# Editing a minibinder against a viral tail protein

The target is a tail protein from a viral metagenome.

Target sequence: MAETTFTVVECTKTGIPDISVHASHVDGTTITNADYGRIPNDGKVVLLVDAVAADTFTFTPVLDKYGRTETLAVPIVITDFGIIGPFNPEIWNQADGCVIFKLTTGGAVIMLAVRVGTPT

Starting binder: DDDDDEDFDEEDFLQQAIQLIQILIFFMNRRGKDVDIEEIIRIAIKAFAAALGLDIDDQEIEELAEQLMEEVEEEEKKKKQ

Backbone model:
Amino acid sequence: MAETTFTVVECTKTGIPDISVHASHVDGTTITNADYGRIPNDGKVVLLVDAVAADTFTFTPVLDKYGRTETLAVPIVITDFGIIGPFNPEIWNQADGCVIFKLTTGGAVIMLAVRVGTPT
Amino acid sequence: DDDDDEDFDEEDFLQQAIQLIQILIFFMNRRGKDVDIEEIIRIAIKAFAAALGLDIDDQEIEELAEQLMEEVEEEEKKKKQ
């Protein structure tokens, strides 16, 4: 099973970072429908999405300690542009601390994972 | 739970939101996509508030968006200089 682990770009309050060197090269990251996307998540991460062609995200939840799932793998359709998240770690984090998802079509959605900071 | 206002620093929120907005603008510009800065600002405010666990309504979102529009435009001018 192929996986693509996203590098999370920091969005901090300490200044404007030089984002010309972003996490996944020039234009962000894309994956195929055969790959899982893995996003390291601490509850403050969002996924920026540019859909060159409309696609559907399916995120894999984990059961909570009462056997409930916050979603039944409800698909999220992005047709042009959007932000997905933030992700509640108790619902979405796999054992390794990553949120995982698949694209129904793949190959035409370009993504950038960004961590939004914590207020102080 | 602490006092509502003590855990929220509006200046820190705005600073971090500006960074998210600038990353969004950079991401879209690198891809050659026309961007509506007002829409980007609203999306960023909603996402950022949700990430911080802030419960803000639509009027607060619009007020913050107006303030951020001016600051984002100033920051974009600095990048061109």

All structures and binding outcomes here are computed predictions, untested by experiment.

## Design 1

What follows from changing the binder's methionine 28 to arginine, phenylalanine 48 to tryptophan, alanine 51 to valine and leucine 52 to phenylalanine?

By the model, binding is about as likely as before, so the starting binder remains the current lead. On helix 1, Arg28 still touches target Phe81 and adds salt bridges to target Asp50 and Asp80. On helix 2, Trp48 and Phe52 reach target Gly117, while Val51 adds target Lys44 and Val116. These extra contacts bring no net gain.

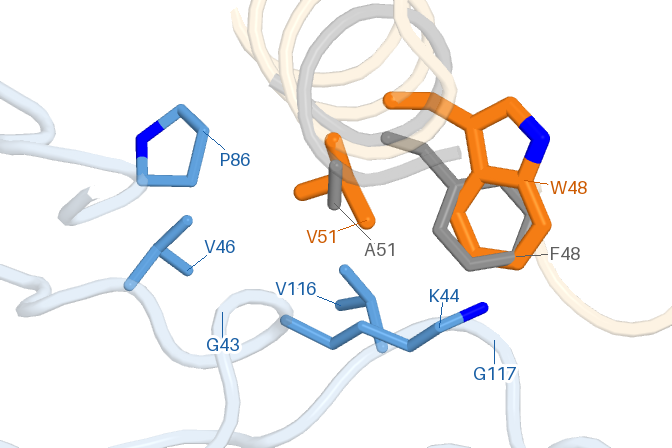
Alanine 51 to valine and phenylalanine 48 to tryptophan near target Pro86 and Val116, with old side chains gray, new ones orange and target residues blue. Here and below, any dashes link polar atoms that lie close in one sampled model; the text counts only contacts that most of the models share.

## Design 2

How does the binder fare with isoleucine 18 to alanine and glutamine 19 to glutamate?

Its modelled chance of binding hardly moves, and neither edit is kept. Position 18, on helix 1, makes no lasting target contact either way. Glu19 stays against target Thr12 but trades the target's Cys11 and Gly15 for Lys13, apparently an even exchange.

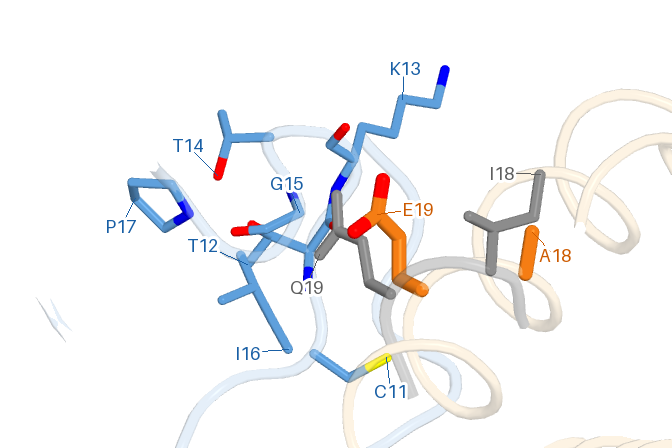
Glutamine 19 to glutamate and isoleucine 18 to alanine, with target Cys11 through Pro17.

## Design 3

What is the effect of glutamine 15 to tryptophan with methionine 28 to aspartate?

The model finds this design less likely to bind, so the current lead stands. Binder Gln15 had rested on target Lys13, and binder Met28 on target Phe81. The variant cannot be placed reliably, leaving its contacts unknown. A short, charged aspartate may suit an aromatic ring poorly, but the bulky tryptophan could also be responsible.

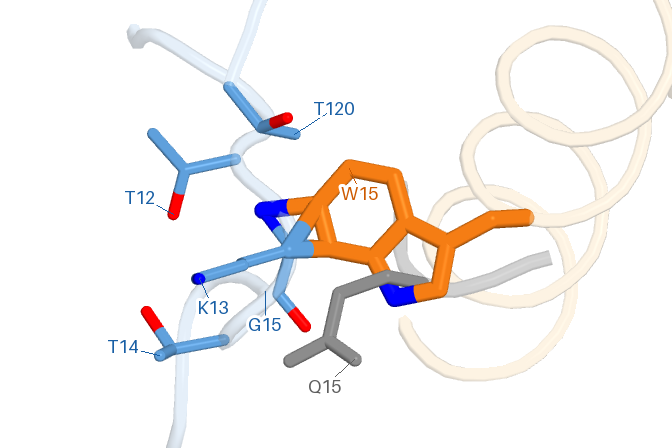
Glutamine 15 to tryptophan, with target Thr12, Lys13 and Thr14.

## Design 4

What comes of isoleucine 43 to methionine and alanine 51 to valine, both on helix 2?

Binding becomes more likely, by the model, and this design is now the current lead. Flexible Met43 keeps the target's Phe81 and Ile83 and adds Gly82 between them. Binder Ala51 touched only target Pro86, whereas valine also reaches Lys44 and Val116. Fuller nonpolar packing plausibly helps, though neither edit is tested alone.

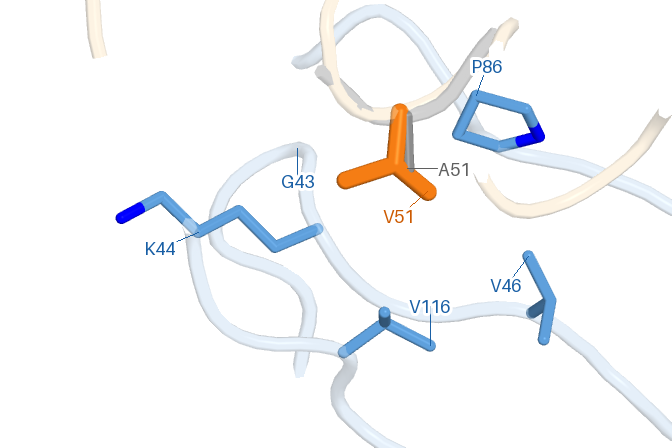
Alanine 51 to valine, with target Lys44, Pro86 and Val116.

## Design 5

Do aspartate 5 to arginine and arginine 31 to glutamine alter the prediction?

The design is about equally likely to bind in the model, and the current lead stays. Loop position 5 has no stable target partner. On helix 1, Gln31 lies against target Asp50 and Ile110 as arginine did, and hydrogen bonds to the backbone of target Asp27. A positive charge therefore seems dispensable here.

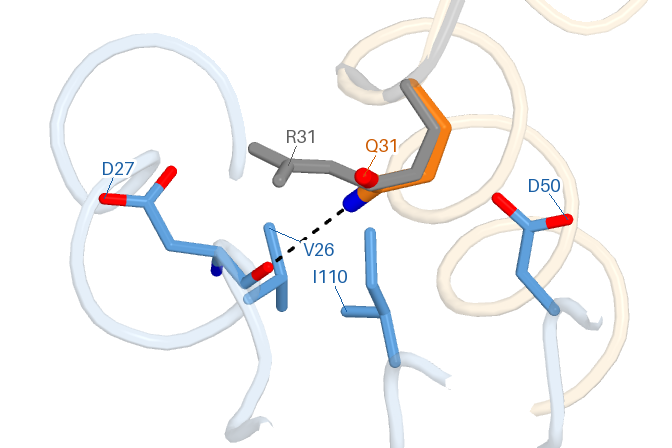
Arginine 31 to glutamine, with target Asp27, Asp50 and Ile110.

## Design 6

What happens with phenylalanine 26 to isoleucine and alanine 50 to aspartate?

The predicted likelihood of binding holds level, and the edits are set aside. Binder Ile26 loses target Ser20 but retains Ile19 and Val26, suggesting that this patch needs no aromatic ring. The binder's new aspartate touches target Pro86 just as alanine did.

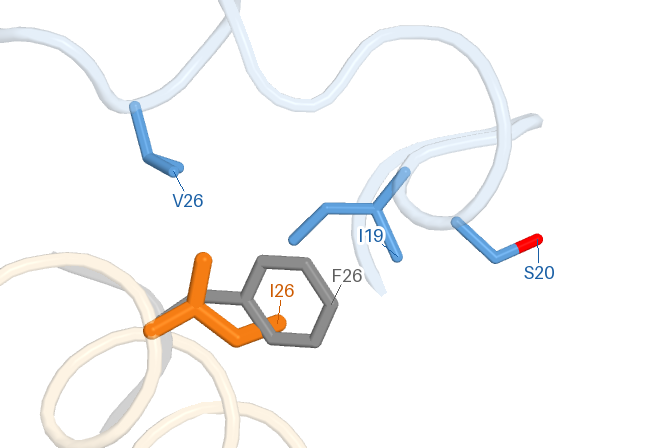
Phenylalanine 26 to isoleucine, with target Ile19, Ser20 and Val26.

## Design 7

How do phenylalanine 26 to leucine and phenylalanine 27 to tyrosine play out?

The model rates binding about as likely as for the current lead, which is retained. Binder Leu26 touches only target Val26. The hydroxyl-bearing Tyr27 hydrogen bonds to the backbones of target Asp50 and Ile110 and gains target Phe81, but gives up packing against Ile110 and Met111. Gains and losses may cancel.

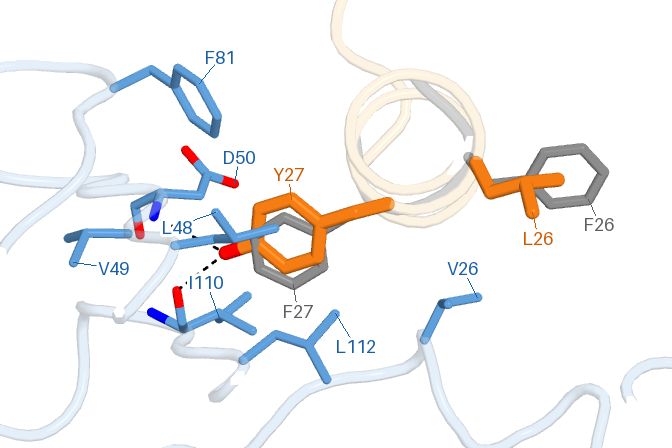
Phenylalanine 27 to tyrosine and phenylalanine 26 to leucine, with target Val26, Leu48, Asp50 and Ile110.

## Design 8

What results from glutamine 16 to arginine, isoleucine 23 to asparagine, arginine 31 to tyrosine and lysine 33 to phenylalanine?

This combination is far less likely to bind, by the model, and is dropped. No dependable complex emerges, so only the old contacts offer clues. Binder Asn23 brings a polar group where isoleucine met target Cys11, Ile16 and Val114. Phe33 cannot reproduce lysine's salt bridges to target Asp50 and Asp80, Arg16 may repel target Lys13, and Tyr31 may fit differently against target Ile110.

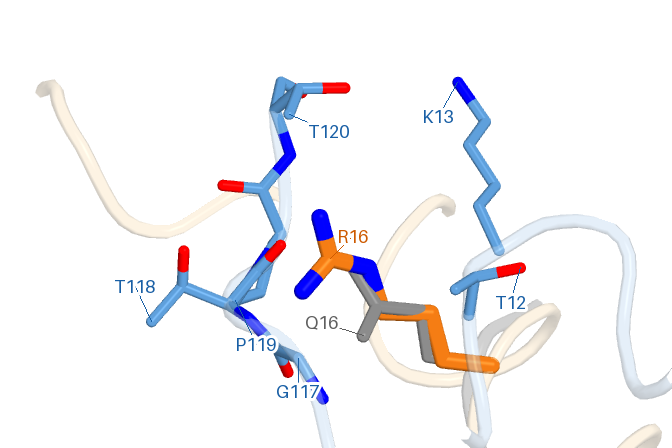
Glutamine 16 to arginine, overlaid on the earlier design's pose, with target Lys13, Gly117 and Thr118.

## Design 9

Where do arginine 31 to lysine and valine 51 to leucine leave the binder?

They leave it much less likely to bind, according to the model, and are discarded. Binder Arg31 had met target Asp50 and Ile110, and binder Val51 had met target Lys44, Pro86 and Val116; the new arrangement is uncertain. Since position 31 tolerates glutamine, leucine may be too large for valine's site, although lysine is not ruled out.

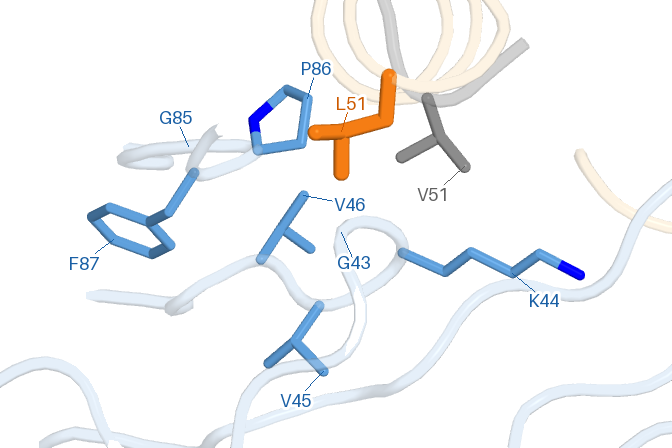
Valine 51 to leucine, overlaid on the earlier design's pose, with target Lys44, Val46 and Pro86.

## Design 10

What about glutamine 16 to histidine, glutamine 19 to aspartate, methionine 43 to tryptophan and leucine 52 to threonine?

Predicted binding becomes far less likely, and the current lead is unchanged. The binder's two glutamines had flanked target Lys13, Met43 had covered target Phe81 through Ile83, and Leu52 had grazed target Gly117. Tryptophan might crowd the strand that methionine fits, but without a trustworthy structure the cause stays open.

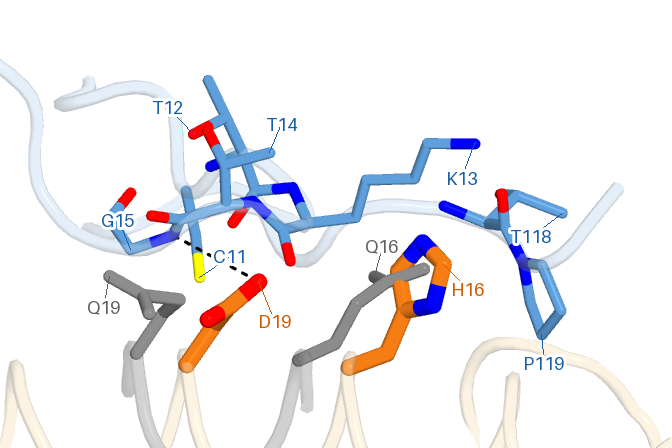
Glutamine 19 to aspartate and glutamine 16 to histidine, with target Lys13, Gly15 and Thr118.

## Design 11

How does the binder respond to aspartate 12 to glutamate, isoleucine 23 to leucine and glutamate 39 to arginine?

It is more likely to bind, by the model, and all three edits enter the current lead. Glu12 preserves the salt bridge to target Lys13, and Leu23 adds target Leu48 to its nonpolar partners. On helix 2, previously unengaged position 39 now packs against target Phe81, hydrogen bonds to its backbone and takes over the salt bridge to target Asp80 from binder Lys33. Both charge matching and packing could contribute.

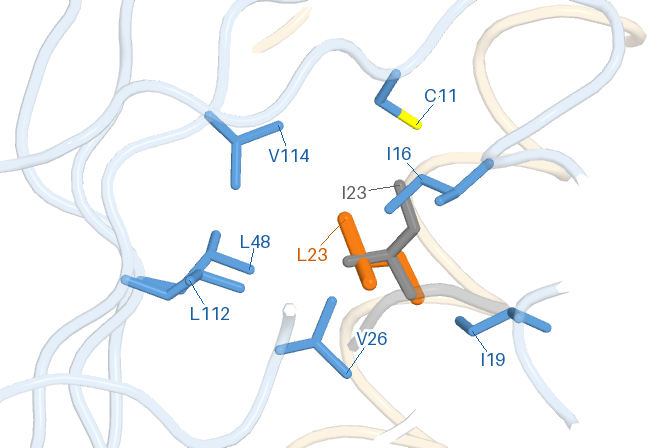
Isoleucine 23 to leucine, with target Cys11, Ile16, Leu48 and Val114.

## Design 12

What do arginine 39 to leucine and alanine 50 to isoleucine do together?

The modelled likelihood of binding falls sharply, so neither is kept. Binder Leu39 loses arginine's hold on target Asp80 and Phe81, and binder Ile50 no longer rests on target Pro86. Binder Ala47 also leaves target Ile83, suggesting that helix 2 loosens. The salt bridge from binder Lys33 to target Asp80 returns without rescuing the design.

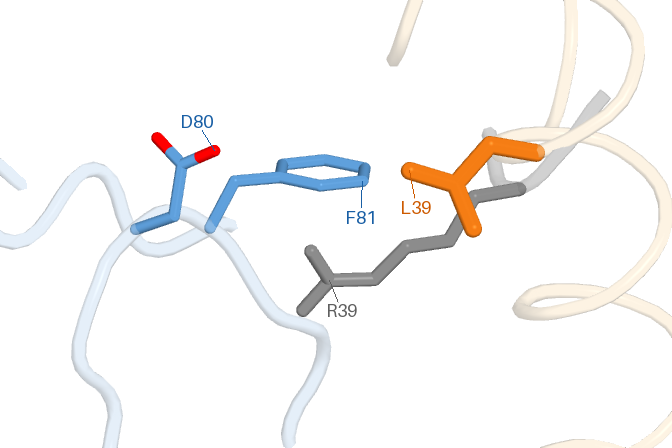
Arginine 39 to leucine, with target Asp80 and Phe81.

## Design 13

What follows from leucine 20 to asparagine, phenylalanine 26 to leucine and arginine 39 to leucine?

By the model, this design is far less likely to bind, and the current lead stays. Its placement is unresolved. Polar Asn20 replaces a nonpolar contact with target Val116, and Leu39 cannot form a salt bridge with target Asp80. Those seem likelier causes than Leu26, which is tolerated in design 7.

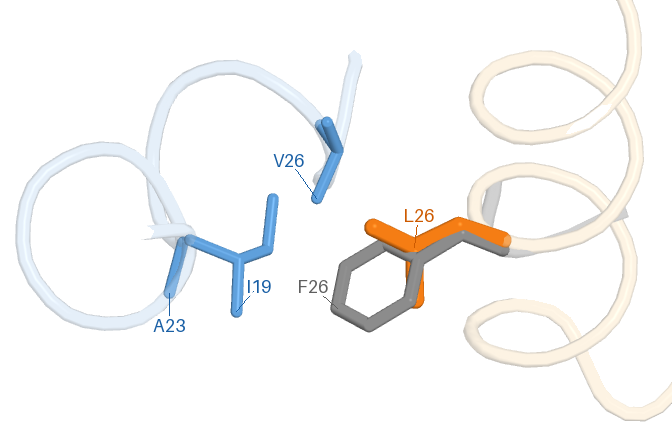
Phenylalanine 26 to leucine, with target Ile19, Ala23 and Val26.

## Design 14

How do glutamate 12 to glutamine, leucine 24 to glutamine and arginine 31 to alanine affect the design?

They make binding less likely in the model and are not carried forward. Binder positions 12 and 31 lose their salt bridges to target Lys13 and Asp50, and Ala31 also loses target Asp27 and Ile110. Polar Gln24 keeps target Leu48 but not Ile83. Charge pairing and packing shrink together, so their effects cannot be separated.

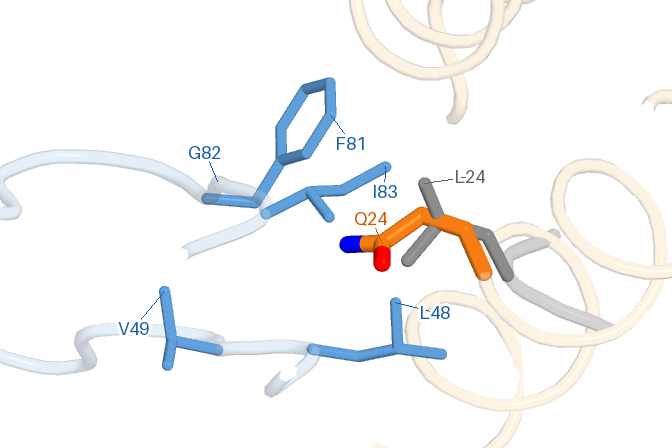
Leucine 24 to glutamine, with target Leu48, Phe81 and Ile83.

## Design 15

What comes of leucine 23 to arginine, methionine 28 to leucine, lysine 33 to tyrosine and alanine 44 to asparagine?

Binding is much less likely, the model predicts, and the edits are dropped. No reliable bound arrangement is found. Binder Arg23 would probably bury a charge among target Ile16, Leu48 and Val114, while Tyr33 lacks the charge that paired with target Asp50. The edits at binder position 28, beside target Phe81, and position 44, near target Ile83, may also matter.

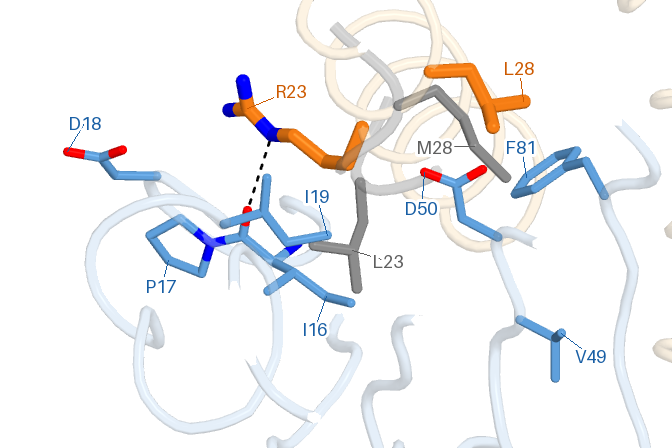
Leucine 23 to arginine and methionine 28 to leucine, with target Ile16, Asp50 and Phe81.

## Design 16

What is the effect of leucine 24 to phenylalanine with phenylalanine 26 to leucine?

The model judges this design more likely to bind, making it the current lead. Binder Phe24 keeps the target's Leu48 and Ile83 and adds Phe81 and Gly82. Leu26 retains only target Val26, and binder Lys33 and Arg39 lose hydrogen bonds to the backbones of target Asp80 and Phe81. A ring filling the hydrophobic patch may outweigh these losses, though that edit is not isolated.

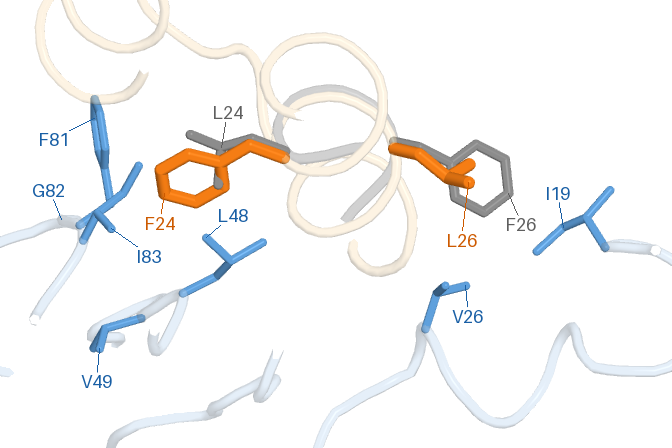
Leucine 24 to phenylalanine and phenylalanine 26 to leucine, with target Val26, Leu48, Phe81 and Ile83.

## Design 17

What happens with phenylalanine 8 to tyrosine, glutamine 16 to asparagine, isoleucine 18 to phenylalanine and lysine 33 to arginine?

The result is more likely to bind, by the model, and becomes the current lead. Binder Asn16 gives up target Thr12 but hydrogen bonds to the backbone of target Lys13. In the loop between the helices, Arg33 keeps the salt bridge to target Asp50 and adds hydrogen bonds to the backbones of target Ala51 and Asp80. These bonds may explain the gain; Tyr8 and Phe18 have no persistent target contacts to account for it.

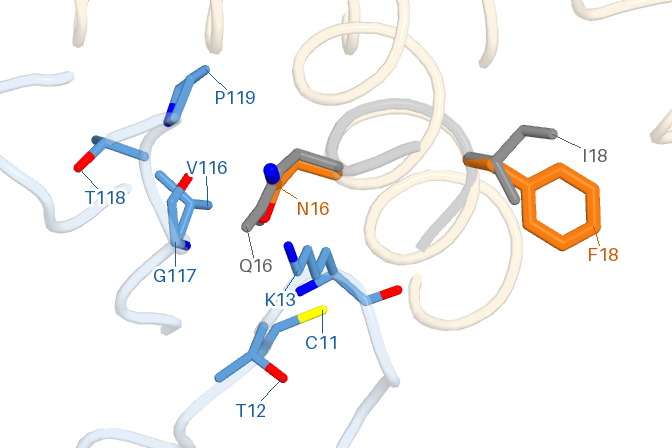
Glutamine 16 to asparagine and isoleucine 18 to phenylalanine, with target Thr12, Lys13 and Gly117.

## What the predictions favor

Design 17 is the best overall, carrying the edits of designs 4, 11 and 16 with its own. By the model, it is far more likely to bind than the starting binder.

Final binder: DDDDDEDYDEEEFLQNAFQLIQLFILFMNRRGRDVDIERIIRMAIKAFAAVLGLDIDDQEIEELAEQLMEEVEEEEKKKKQ

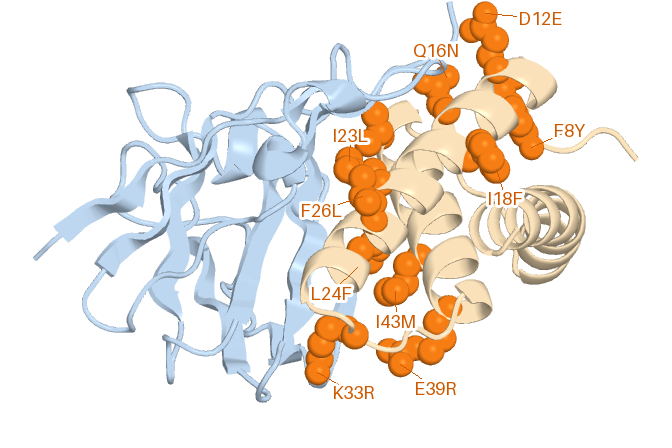
The final complex, with the target pale blue, the binder pale orange and side chains that differ from the start as orange spheres.

The predictions favor a nonpolar face on helix 1, with binder Leu20, Leu23, Phe24, Phe27 and Met28 covering the target's strands around Leu48, Phe81, Ile83, Leu112, Val114 and Val116. On helix 2, they favor flexible Met43 along target Phe81 through Ile83, and compact Ala50 and Val51 beside target Pro86.

Around this core, they favor complementary polar groups: binder Glu12 and Asn16 at target Lys13, and binder Arg33 and Arg39 at target Asp50 and Asp80. Binder position 31 accepts arginine or glutamine, and position 26 accepts several hydrophobic side chains.

The edits to avoid are inferred from combinations: polar or charged residues at binder positions 20, 23 and 24, aromatic rings at 33, leucine at 39, and added bulk such as tryptophan at 43, isoleucine at 50 or leucine at 51.